Reading an antibody's footprint on a nucleoid-associated protein

The surface covered here is a mixed one. An antibody sits across a helix, the edge of neighboring strands and the loops between them, on the nucleoid-associated protein DN745_01945 from Bradymonas sediminis. Proteins of this broad class bind bacterial DNA. The patch offers greasy side chains, several acidic ones, and a glycine-rich stretch with its backbone exposed. The structures are models, and the effect of each mutation is inferred from how well a structure prediction model rates the interface; nothing here has been measured.

The target chain: MKGGFNNIVRQAQQMQSKIGKVQEEMADKKIEASTGGGVVTAVVTGDQKLVEIKISPDVVDPNDVEVLEEMILGAVNQAMKLAGDMMNEEVEKITGGMSIPGLF

The starting antibody, as heavy (H:) and light (L:) variable domains: VH: QVQLQQSGAELVKPGASVKLSCTPSGFGAKKSLIQWVKQRPEQGLEWIGRIYLRRGRAKYDPKFQGKATITADTSSNTAYLQLSSLTSEDTAVYYCASILVFSTRGAGFDYWGQGTTVTVSS VL: DIEMTQSPSSLGVSVGEKVTMSCKSSQNLLSRNNVYNLLAWYQQKPGQSPKLLIYWASTRESGVPDRFTGTGSGTDFTLTISSVKAEDLAVYYCQQSLEFPYTFGAGTKLELK

Folding the sequences together gives this model.
Amino acid sequence: MKGGFNNIVRQAQQMQSKIGKVQEEMADKKIEASTGGGVVTAVVTGDQKLVEIKISPDVVDPNDVEVLEEMILGAVNQAMKLAGDMMNEEVEKITGGMSIPGLF
Amino acid sequence: QVQLQQSGAELVKPGASVKLSCTPSGFGAKKSLIQWVKQRPEQGLEWIGRIYLRRGRAKYDPKFQGKATITADTSSNTAYLQLSSLTSEDTAVYYCASILVFSTRGAGFDYWGQGTTVTVSS
Amino acid sequence: DIEMTQSPSSLGVSVGEKVTMSCKSSQNLLSRNNVYNLLAWYQQKPGQSPKLLIYWASTRESGVPDRFTGTGSGTDFTLTISSVKAEDLAVYYCQQSLEFPYTFGAGTKLELK
């Protein structure tokens, strides 16, 4: 069915274009997460680029770097997860939950 | 699970000072940001300040600067709240509560001590 | 400081009744780059310390029964108990953690008739 195949290809191309626009818009959004109730905060873009880390001096101890490393990793990983979840939610609005091979 | 053990009730005179203690135990307890919270009789909750047990630098609500001194002893894994120049307005239950430094679940206070009653009476 | 306003100050209810209580903040608790509202709910039973019920405005703490539901966003938040039990007699507090100092509402006291 040539006509049916061409309609499917056109629908997939329209979805790819809409998803691309969402990805561009998400790159301008910032999402943050923190550990310890705000003592370490990470800020990422909606396309998951780390752009800022804020650290309270109250938790900085040269003799206990491991705890600071745990807090930084926790905040960054949480911010990355939140950004990914937000991207997936926006993409799902376009696809309606439909899976198209090669699209994602 | 973290448990927070607080020191016993205090009956004190106006103008005196008192020092309350809070000792966390259990998994991850040494990585606690200890919060101090005041509750006057039949009143709400007021955040006084916090301290990281592994570093003795405290952060305060400005309303309590000069009234409250928060310290920590890392060898005993204990946080302290000292209240100075006591008045009847300091009569309250004082809670310690904790946030674990690695927690990402928001800044809700996960664990609470049993509270210490301070009664200021002549 | 962010001001937290709870209403009503007290409620009289019967077992099995649905209860709704309000918490309003003077600032948007989903401000800036937050995905979640930095709002917690606590239950304090008579003679006991507070217990965390809900964090991020709507996420139940482990072990909290399904009858407790947090909703709302921005500046307006609601705690709902779908079917009150006798053991729910307590004062309920909301708390913001967006900025220091952390601040609490004055509480809503739930009393059984």
């Amino acid at each position: 069915m040539k006509g049916g195949f061409n309609n499917i290809v056109r629908q997939a191309q329209q979805m790819q274009s809409k998803i691309g626009k969402v990805q561009e818009e998400m790159a301008d959004k910032k999402i943050e997460a923190s550990t310890g109730g705000g003592v370490v905060t990470a800020v990422v873009t909606g396309d998951q680029k780390l752009v800022e880390i804020k650290i309270s001096p109250d938790v900085v101890d040269p003799n206990d770097v491991e705890v600071l490393e745990e807090m930084i990793l926790g905040a960054v990983n949480q911010a990355m997860k939140l950004a990914g979840d937000m991207m997936n939610e926006e993409v799902e609005k376009i696809t309606g939950g439909m899976s198209i091979p090669g699209l994602f | 699970q973290v448990q927070l053990q607080q020191s016993g009730a205090e009956l004190v005179k106006p103008g005196a000072s008192v020092k309350l203690s809070c000792t966390p135990s259990g998994f991850g307890a040494k990585k606690s940001l200890i919060q101090w919270v005041k509750q006057r009789p039949e009143q709400g909750l007021e955040w006084i300040g916090r301290i990281y047990l592994r570093r003795g630098r405290a952060k305060y609500d400005p309303k309590f600067q000069g009234k409250a001194t928060i310290t920590a002893d890392t060898s005993s894994n204990t946080a302290y709240l000292q209240l100075s120049s006591l008045t009847s307005e300091d009569t309250a239950v004082y809670y310690c509560a904790s946030i674990l430094v690695f927690s990402t679940r928001g800044a809700g206070f996960d664990y609470w001590g049993q509270g210490t009653t301070v009664t200021v009476s002549s | 400081d962010i001001e937290m306003t709870q209403s009503p100050s007290s409620l009289g209810v019967s077992v099995g009744e649905k209860v709704t209580m309000s918490c309003k903040s003077s600032q948007n608790l989903l401000s800036r780059n937050n995905v979640y509202n930095l709002l917690a709910w606590y239950q304090q039973k008579p003679g006991q310390s507070p217990k965390l019920l809900i964090y991020w405005a709507s996420t139940r703490e482990s072990g909290v029964p399904d009858r407790f539901t947090g909703t709302g966003s921005g500046t307006d938040f609601t705690l709902t108990i779908s079917s009150v039990k006798a053991e729910d007699l307590a004062v309920y507090y909301c708390q913001q953690s967006l900025e220091f100092p952390y601040t609490f509402g004055a509480g809503t006291k739930l009393e059984l008739k």

Residues are numbered sequentially along each chain shown. In the starting model the heavy chain does most of the work. H:Lys31 forms a salt bridge with the target's Glu70, while H:Arg50 and H:Arg57 pair with its Asp58. H:Leu33 and H:Tyr52 lie against target Val39 and Val59. In the third heavy loop, the backbones of H:Val101 and H:Ser103 hydrogen-bond with the backbone of target Gly36. The light chain reaches the strand around target Glu32. Each mutant below is built on the baseline, meaning the best design so far.

The first mutant combines H:Lys31Tyr with H:Arg55Asn, both in loops facing the target. Predicted affinity rises, and both mutations join the baseline. H:Tyr31 keeps the contact with target Val67 but gives up the salt bridge to Glu70. H:Asn55 hydrogen-bonds through its side chain to the backbones of target Asp58 and Val60, where the arginine reached only Val60's. H:Lys59 now pairs with Asp58, and H:Phe102 settles against Val67 and Glu70, while some light-chain contacts disappear. Tyrosine's aromatic ring probably suits the greasy valine, but the two mutations came together and neither can claim the gain.

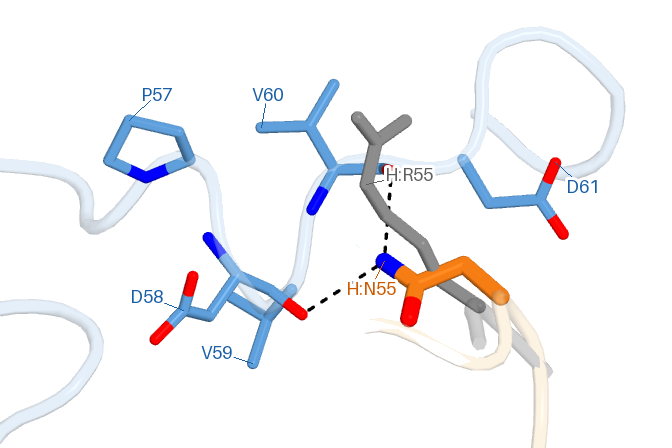
Close-up of H:Arg55Asn near target Pro57, Asp58, Val59, Val60 and Asp61, with the old side chain gray, the new one orange and the target's residues blue. Throughout, dashed lines are the polar contacts of just the one model drawn; the discussion ignores those that don't recur across predictions.

H:Arg50Gln and H:Ala107Leu make up another mutant. The modelled interaction becomes far weaker, so the baseline stands. Before the change, H:Arg50 holds a salt bridge with target Asp58 and H:Ala107 rests on target Gly37. Afterward the model cannot place the antibody with confidence, leaving no new contacts to interpret. Glutamine carries no charge to pair with Asp58, which may be part of the problem, though the bulkier leucine could equally be to blame.

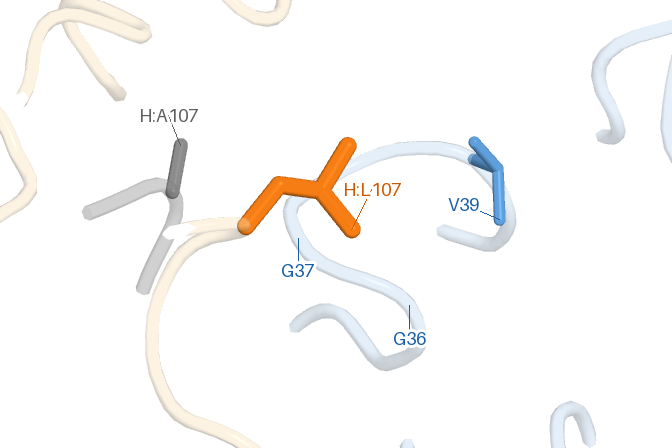
Close-up of H:Ala107Leu, with target Gly36, Gly37 and Val39.

H:Leu33Tyr is paired with H:Phe102Ser. Predicted affinity falls steeply, and neither mutation is kept. In the baseline, H:Leu33 touches target Gly36 and Val39, and H:Phe102 covers Val67, Glu70 and Met71 on the helix. The mutant has no reliable placement. Serine is small and polar, so it likely cannot replace the phenylalanine's greasy surface; what the tyrosine contributes remains unseparated.

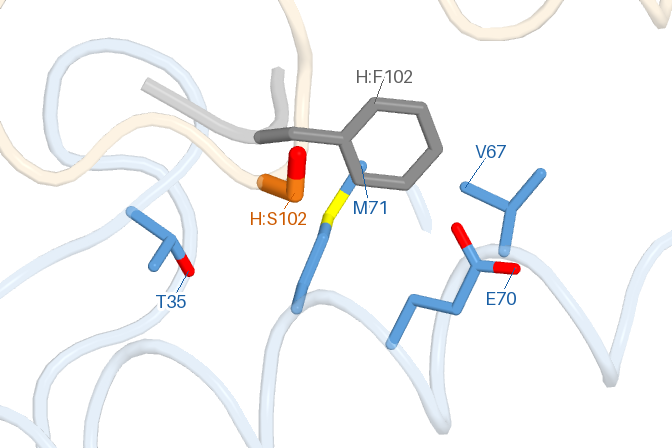
Close-up of H:Phe102Ser, with target Thr35, Val67, Glu70 and Met71.

On the light chain, L:Tyr36Ala trims a large aromatic side chain to a methyl group. Predicted affinity holds steady, and the baseline keeps its tyrosine. L:Tyr36 lies against target Leu82, at the edge of the footprint, and the alanine makes no lasting contact. This suggests that the tyrosine's contact adds little to the modelled interface.

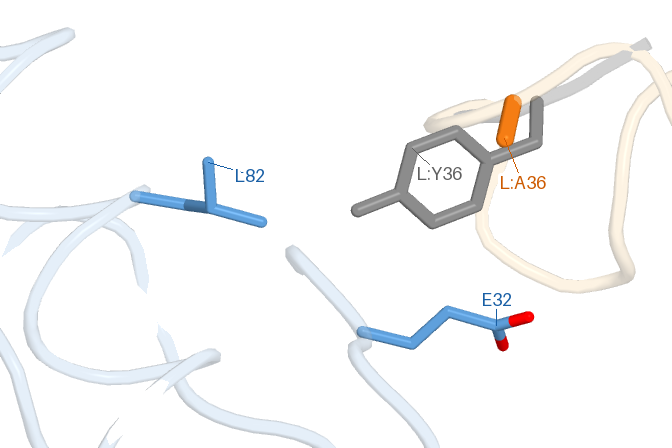
Close-up of L:Tyr36Ala, with target Glu32 and Leu82.

H:Tyr31Phe and H:Tyr52Pro change two tyrosines at once. The modelled interaction gets much weaker, and the baseline is unchanged. H:Tyr31 sits on target Val67 and H:Tyr52 on target Val59; with both replaced, the model loses its confident placement. Phenylalanine keeps the aromatic ring, whereas proline discards it, so the loss of aromatic surface at position 52 is a plausible cause. The pairing prevents a firm assignment.

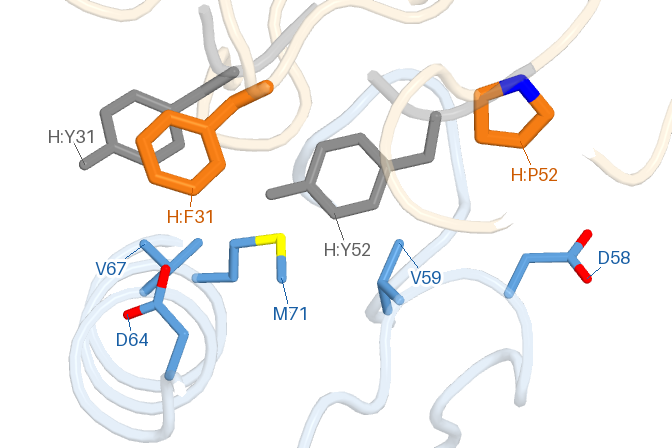
Close-up of H:Tyr52Pro and H:Tyr31Phe, with target Asp58, Val59, Asp64, Val67 and Met71.

H:Gly106Asp adds an acidic side chain to the third heavy loop. There is essentially no change in predicted affinity, and the glycine stays. That glycine only grazes target Gly37, while the aspartate rests against Ser34 and Gly37. Elsewhere, H:Tyr31 gains a hydrogen bond to target Asp64, H:Leu33 meets Val59, and H:Arg54 pairs with Asp61. Against that, H:Phe102 loses its contacts with Val67, Glu70 and Met71. The gains and losses appear to cancel.

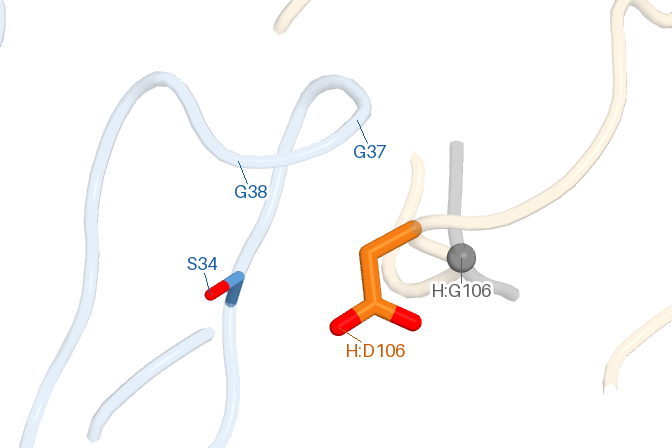
Close-up of H:Gly106Asp, with target Ser34, Gly37 and Gly38.

H:Thr104Ser removes a single methyl group. Predicted affinity falls, a plain drop rather than a collapse, and threonine remains in the baseline. H:Thr104 lightly meets target Ser34, Thr35 and Gly74; the serine keeps the first two and loses Gly74. H:Phe102 also lets go of Met71. The missing methyl group may cost a little nonpolar contact, but such small differences do not fully explain the drop.

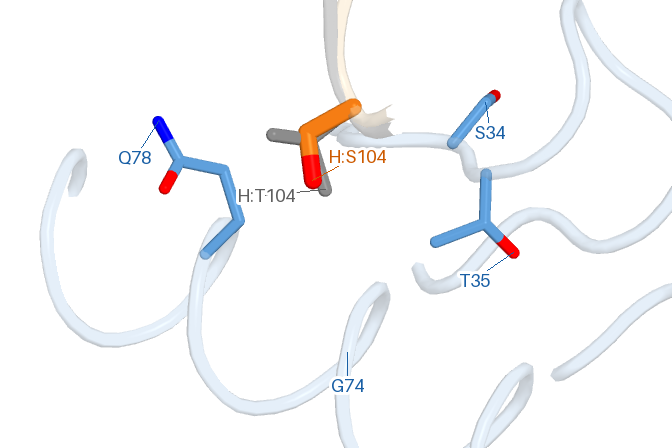
Close-up of H:Thr104Ser, with target Ser34, Thr35, Gly74 and Gln78.

H:Val101His and H:Phe102Thr alter neighbors in the same loop. The modelled interaction weakens, and both residues revert. H:His101 keeps the backbone bond with target Gly36 and the contact with Met71, then adds Val67 and a hydrogen bond to Glu70. H:Thr102, by contrast, only brushes Thr35 and Glu70. Farther off, H:Asn55 loses its bond to Val60's backbone and H:Lys59 its salt bridge with Asp58. Losing that charge pair may contribute, but the contacts cannot divide the effect between the two mutations.

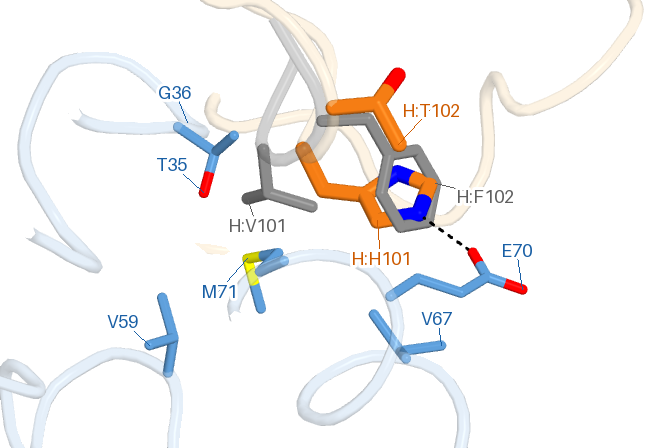
Close-up of H:Val101His and H:Phe102Thr, with target Thr35, Gly36, Val59, Val67, Glu70 and Met71.

H:Ser103Gln lengthens a polar side chain. Predicted affinity is about level with the baseline, which keeps its serine. The residue's contact with the target is a backbone-to-backbone hydrogen bond with Gly36, and it survives. H:Tyr31 gains a hydrogen bond to Asp64, while H:Phe102 again loses Val67, Glu70 and Met71. Since the bond at 103 uses the backbone, the side chain there probably matters little.

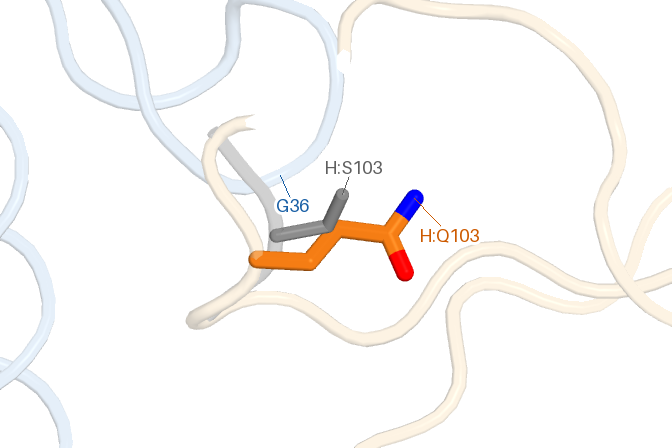
Close-up of H:Ser103Gln, with target Gly36.

L:Asn33Val swaps a polar side chain for a greasy one in the first light loop. The modelled interaction is as strong as before, within the noise, and asparagine is retained. L:Asn33 touches target Lys30 and hydrogen-bonds to Glu32. Valine gives up that bond but lies against Lys30, Ile31 and Glu32. Nonpolar contact seems to make up for the lost polar one.

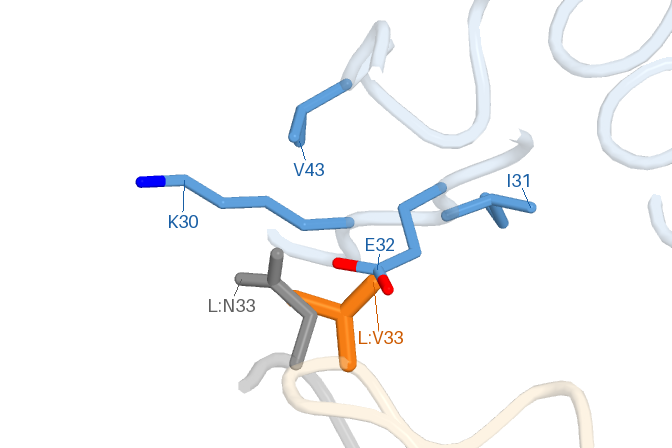
Close-up of L:Asn33Val, with target Lys30, Ile31, Glu32 and Val43.

H:Leu33Phe comes with H:Asn55Glu. Predicted affinity drops sharply, and the baseline is kept. Before the change, H:Leu33 touches target Gly36 and Val39, and the H:Asn55 side chain bonds to the backbones of Asp58 and Val60. The model offers no dependable placement for the mutant. Glutamate brings a negative charge close to the acidic Asp58, so repulsion is a reasonable suspicion, but the larger side chain at 33 may also matter.

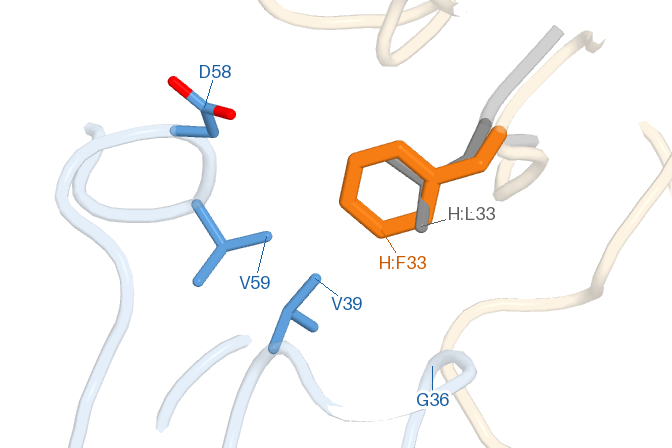
Close-up of H:Leu33Phe, with target Gly36, Val39, Asp58 and Val59.

H:Gly28Arg places a long, positively charged side chain in the first heavy loop. Predicted affinity rises, and the arginine joins H:Tyr31 and H:Asn55 in the baseline. The glycine has no lasting contact with the target; the arginine forms a salt bridge with Glu70, the same acid that H:Lys31 once paired with. Opposite charges offer a simple explanation, and with only one mutation present, the gain belongs to it.

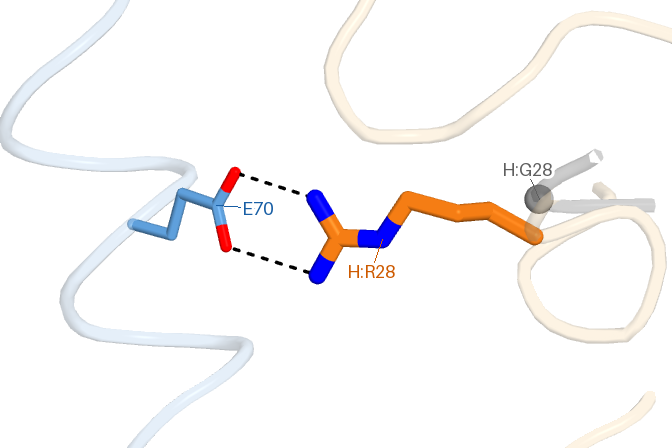
Close-up of H:Gly28Arg, with target Glu70.

H:Tyr31Pro and H:Tyr52Phe revisit the two tyrosines. The modelled interaction is far weaker, and both tyrosines stay. Their contacts with target Val67 and Val59 can no longer be traced, because the mutant lacks a trustworthy placement. Proline at 31 removes an aromatic ring, a likely cost beside Val67. Phenylalanine at 52 loses only a hydroxyl group, but its share of the damage cannot be isolated.

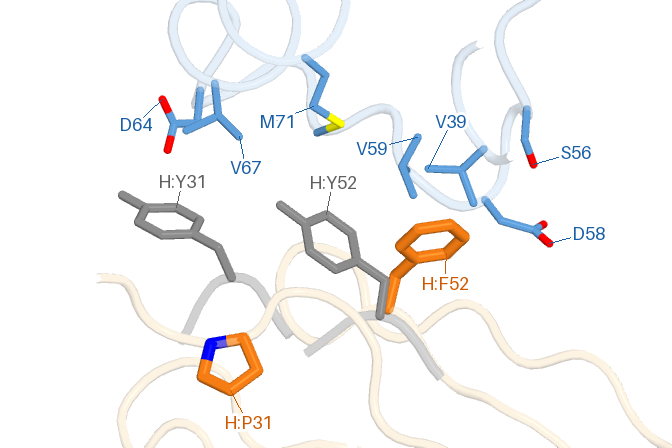
Close-up of H:Tyr52Phe and H:Tyr31Pro, laid onto the earlier design's pose, with target Val39, Ser56, Asp58, Val59, Asp64, Val67 and Met71.

H:Arg54Trp is combined with L:Ser31Gly. Predicted affinity falls by a large margin, and neither mutation is carried forward. H:Arg54 lightly meets target Asp61, while the tryptophan covers Val59 and Val67. L:Gly31 loses the serine's hydrogen bond to Glu32. H:Tyr52 gains Val39 and Asp58, and H:Arg57 gains a bond to Asp58's backbone, yet the salt bridge from H:Arg50 to Asp58 vanishes, as do H:Leu33's contact with Val39 and H:Asn55's bond to Val60. Fewer charge pairs on an acidic surface may outweigh the added greasy contact.

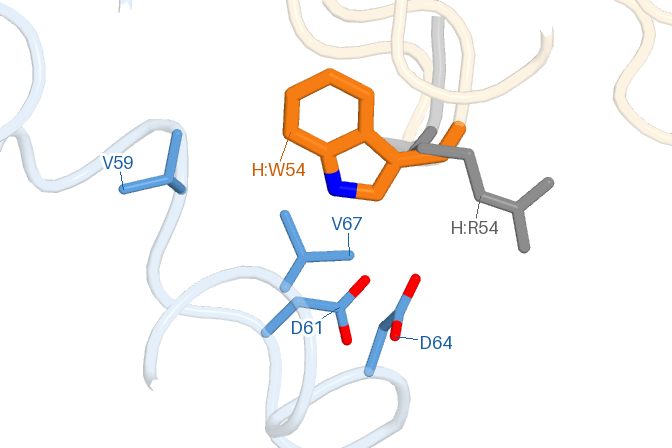
Close-up of H:Arg54Trp, with target Val59, Asp61, Asp64 and Val67.

H:Leu33Ala and H:Phe102Tyr shrink one greasy side chain and add a hydroxyl group to another. The modelled interaction weakens severely, so leucine and phenylalanine remain. H:Leu33 had rested on target Val39, and H:Phe102 on Val67, Glu70 and Met71; the mutant's placement is too uncertain to show what replaces them. Alanine has less nonpolar surface to offer Val39, which may hurt, but the blame cannot be divided.

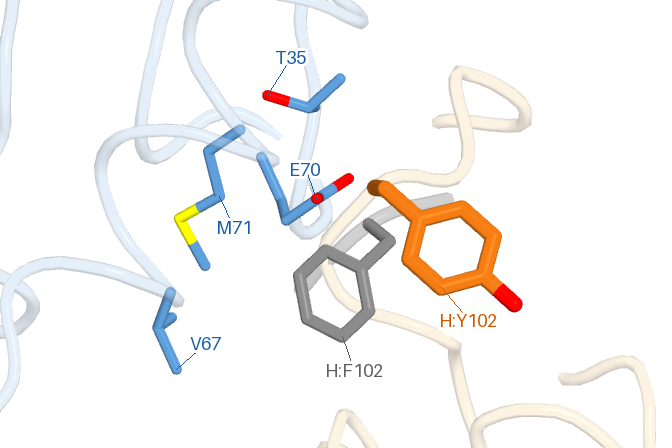
Close-up of H:Phe102Tyr, with target Thr35, Val67, Glu70 and Met71.

H:Ser103Leu is joined by L:Tyr102Pro. Predicted affinity barely moves, and the baseline keeps both original residues. H:Leu103 preserves the backbone bond with target Gly36, while L:Pro102 loses the tyrosine's slight touch on Gly37. H:Tyr31 gains contact and a hydrogen bond with Asp64, and H:Arg54 reaches Asp61. H:Leu33 leaves Val39, H:Phe102 leaves Val67, and L:Ser31 loses its bond to Glu32. As with glutamine, a backbone bond that survives probably makes position 103 forgiving.

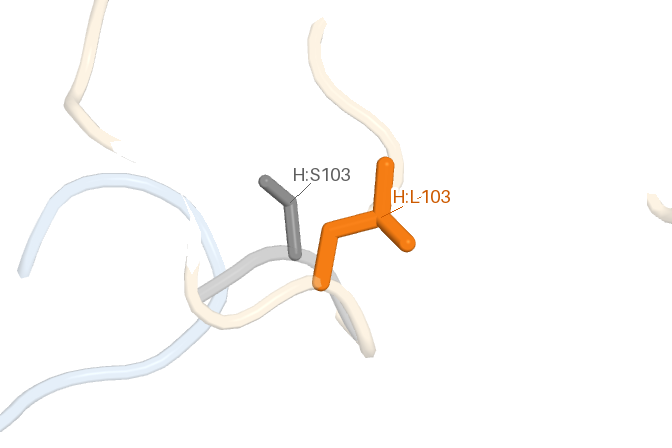
Close-up of H:Ser103Leu, with no target residue close enough to be drawn.

H:Ala107Gly strips a methyl group from the third heavy loop. Predicted affinity stays where it was, and alanine is kept. It rests on target Gly37, and glycine merely skims the same residue. A methyl group is a small thing to lose, which fits the flat result.

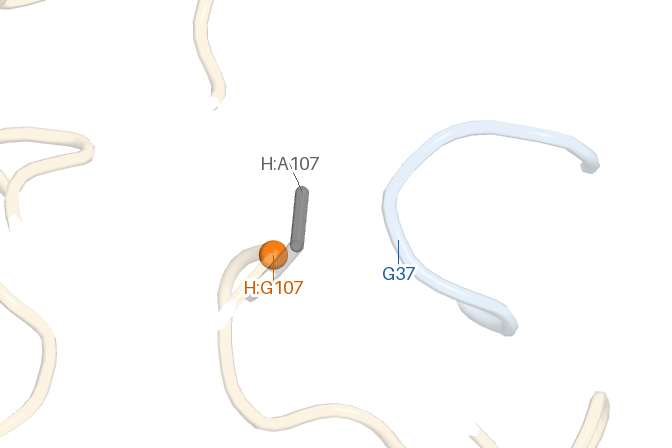
Close-up of H:Ala107Gly, with target Gly37.

H:Asn55Arg restores the starting residue at 55, alongside L:Asn33Tyr. The modelled interaction is neither clearly stronger nor weaker, and the baseline is unchanged. H:Arg55 lies against target Asp58 and keeps a side-chain bond to Val60's backbone. L:Tyr33 touches Lys30, Glu32 and Val43 but loses the asparagine's hydrogen bonds to Glu32; L:Ser31 and L:Val35 also lose contact with that acid. Arginine's positive charge suits Asp58, which may help offset the losses.

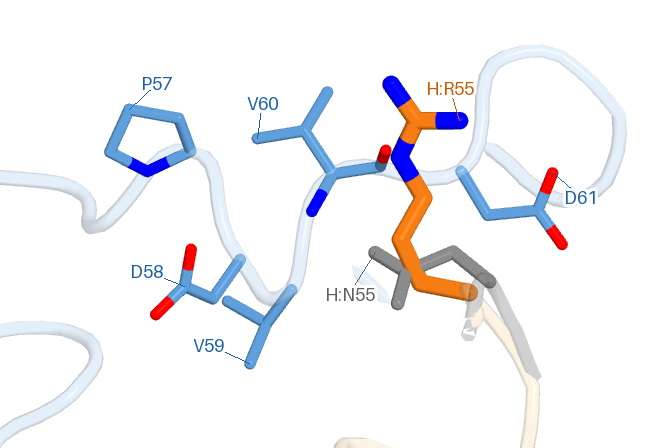
Close-up of H:Asn55Arg, with target Pro57, Asp58, Val59, Val60 and Asp61.

The best design therefore carries H:Gly28Arg, H:Lys31Tyr and H:Arg55Asn. Its predicted affinity is far higher than the starting antibody's, though the modelled interface earns only moderate confidence.

The best design, heavy then light: VH: QVQLQQSGAELVKPGASVKLSCTPSGFRAKYSLIQWVKQRPEQGLEWIGRIYLRNGRAKYDPKFQGKATITADTSSNTAYLQLSSLTSEDTAVYYCASILVFSTRGAGFDYWGQGTTVTVSS VL: DIEMTQSPSSLGVSVGEKVTMSCKSSQNLLSRNNVYNLLAWYQQKPGQSPKLLIYWASTRESGVPDRFTGTGSGTDFTLTISSVKAEDLAVYYCQQSLEFPYTFGAGTKLELK

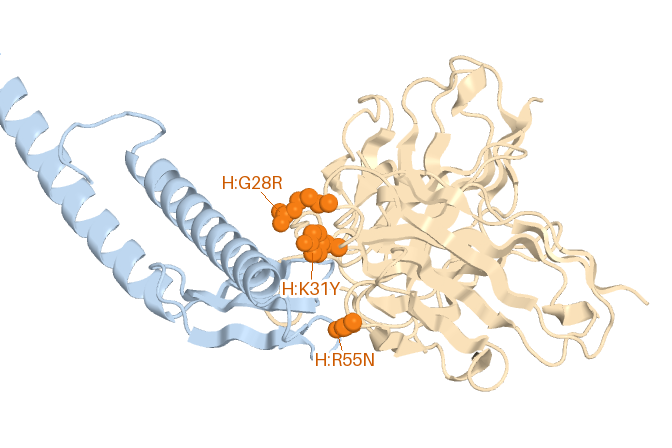
The whole final complex, with the target pale blue, the binder pale orange, and the side chains that differ from the start shown as orange spheres.

What does this target want from a binder? The predictions favor positive charge opposite its acids. The clearest case is arginine at H:28, facing Glu70. H:Arg50 and H:Lys59 pair with Asp58, and L:Arg32 pairs with Glu52. Replacing H:Arg50 coincided with a large loss, but only alongside another mutation. At H:55, asparagine and arginine both look workable, while glutamate appeared only in a poor pairing and is a risk beside Asp58.

The greasy ground around Val39, Val59, Val67 and Met71 calls for nonpolar or aromatic side chains. The predictions favor tyrosine at H:31 and H:52, leucine at H:33 and phenylalanine at H:102. Every replacement tried at these four from the improved baseline fared worse, but always in pairs, so their individual importance is unproven. H:Phe102's contacts also vanished in some mutants that held steady, a warning against reading too much into any one contact.

Along the glycine stretch, the backbone matters most. H:103 tolerates varied side chains while its bond to Gly36 persists. H:107 accepts alanine or glycine, with leucine suspect but untested alone; H:106 tolerates aspartate. Threonine at H:104 is worth keeping, since serine alone weakened the prediction. The light chain looks more forgiving at L:33 and L:36. Above all, avoid giving up positive charge near the acids, adding negative charge there, or disturbing several core contacts at once.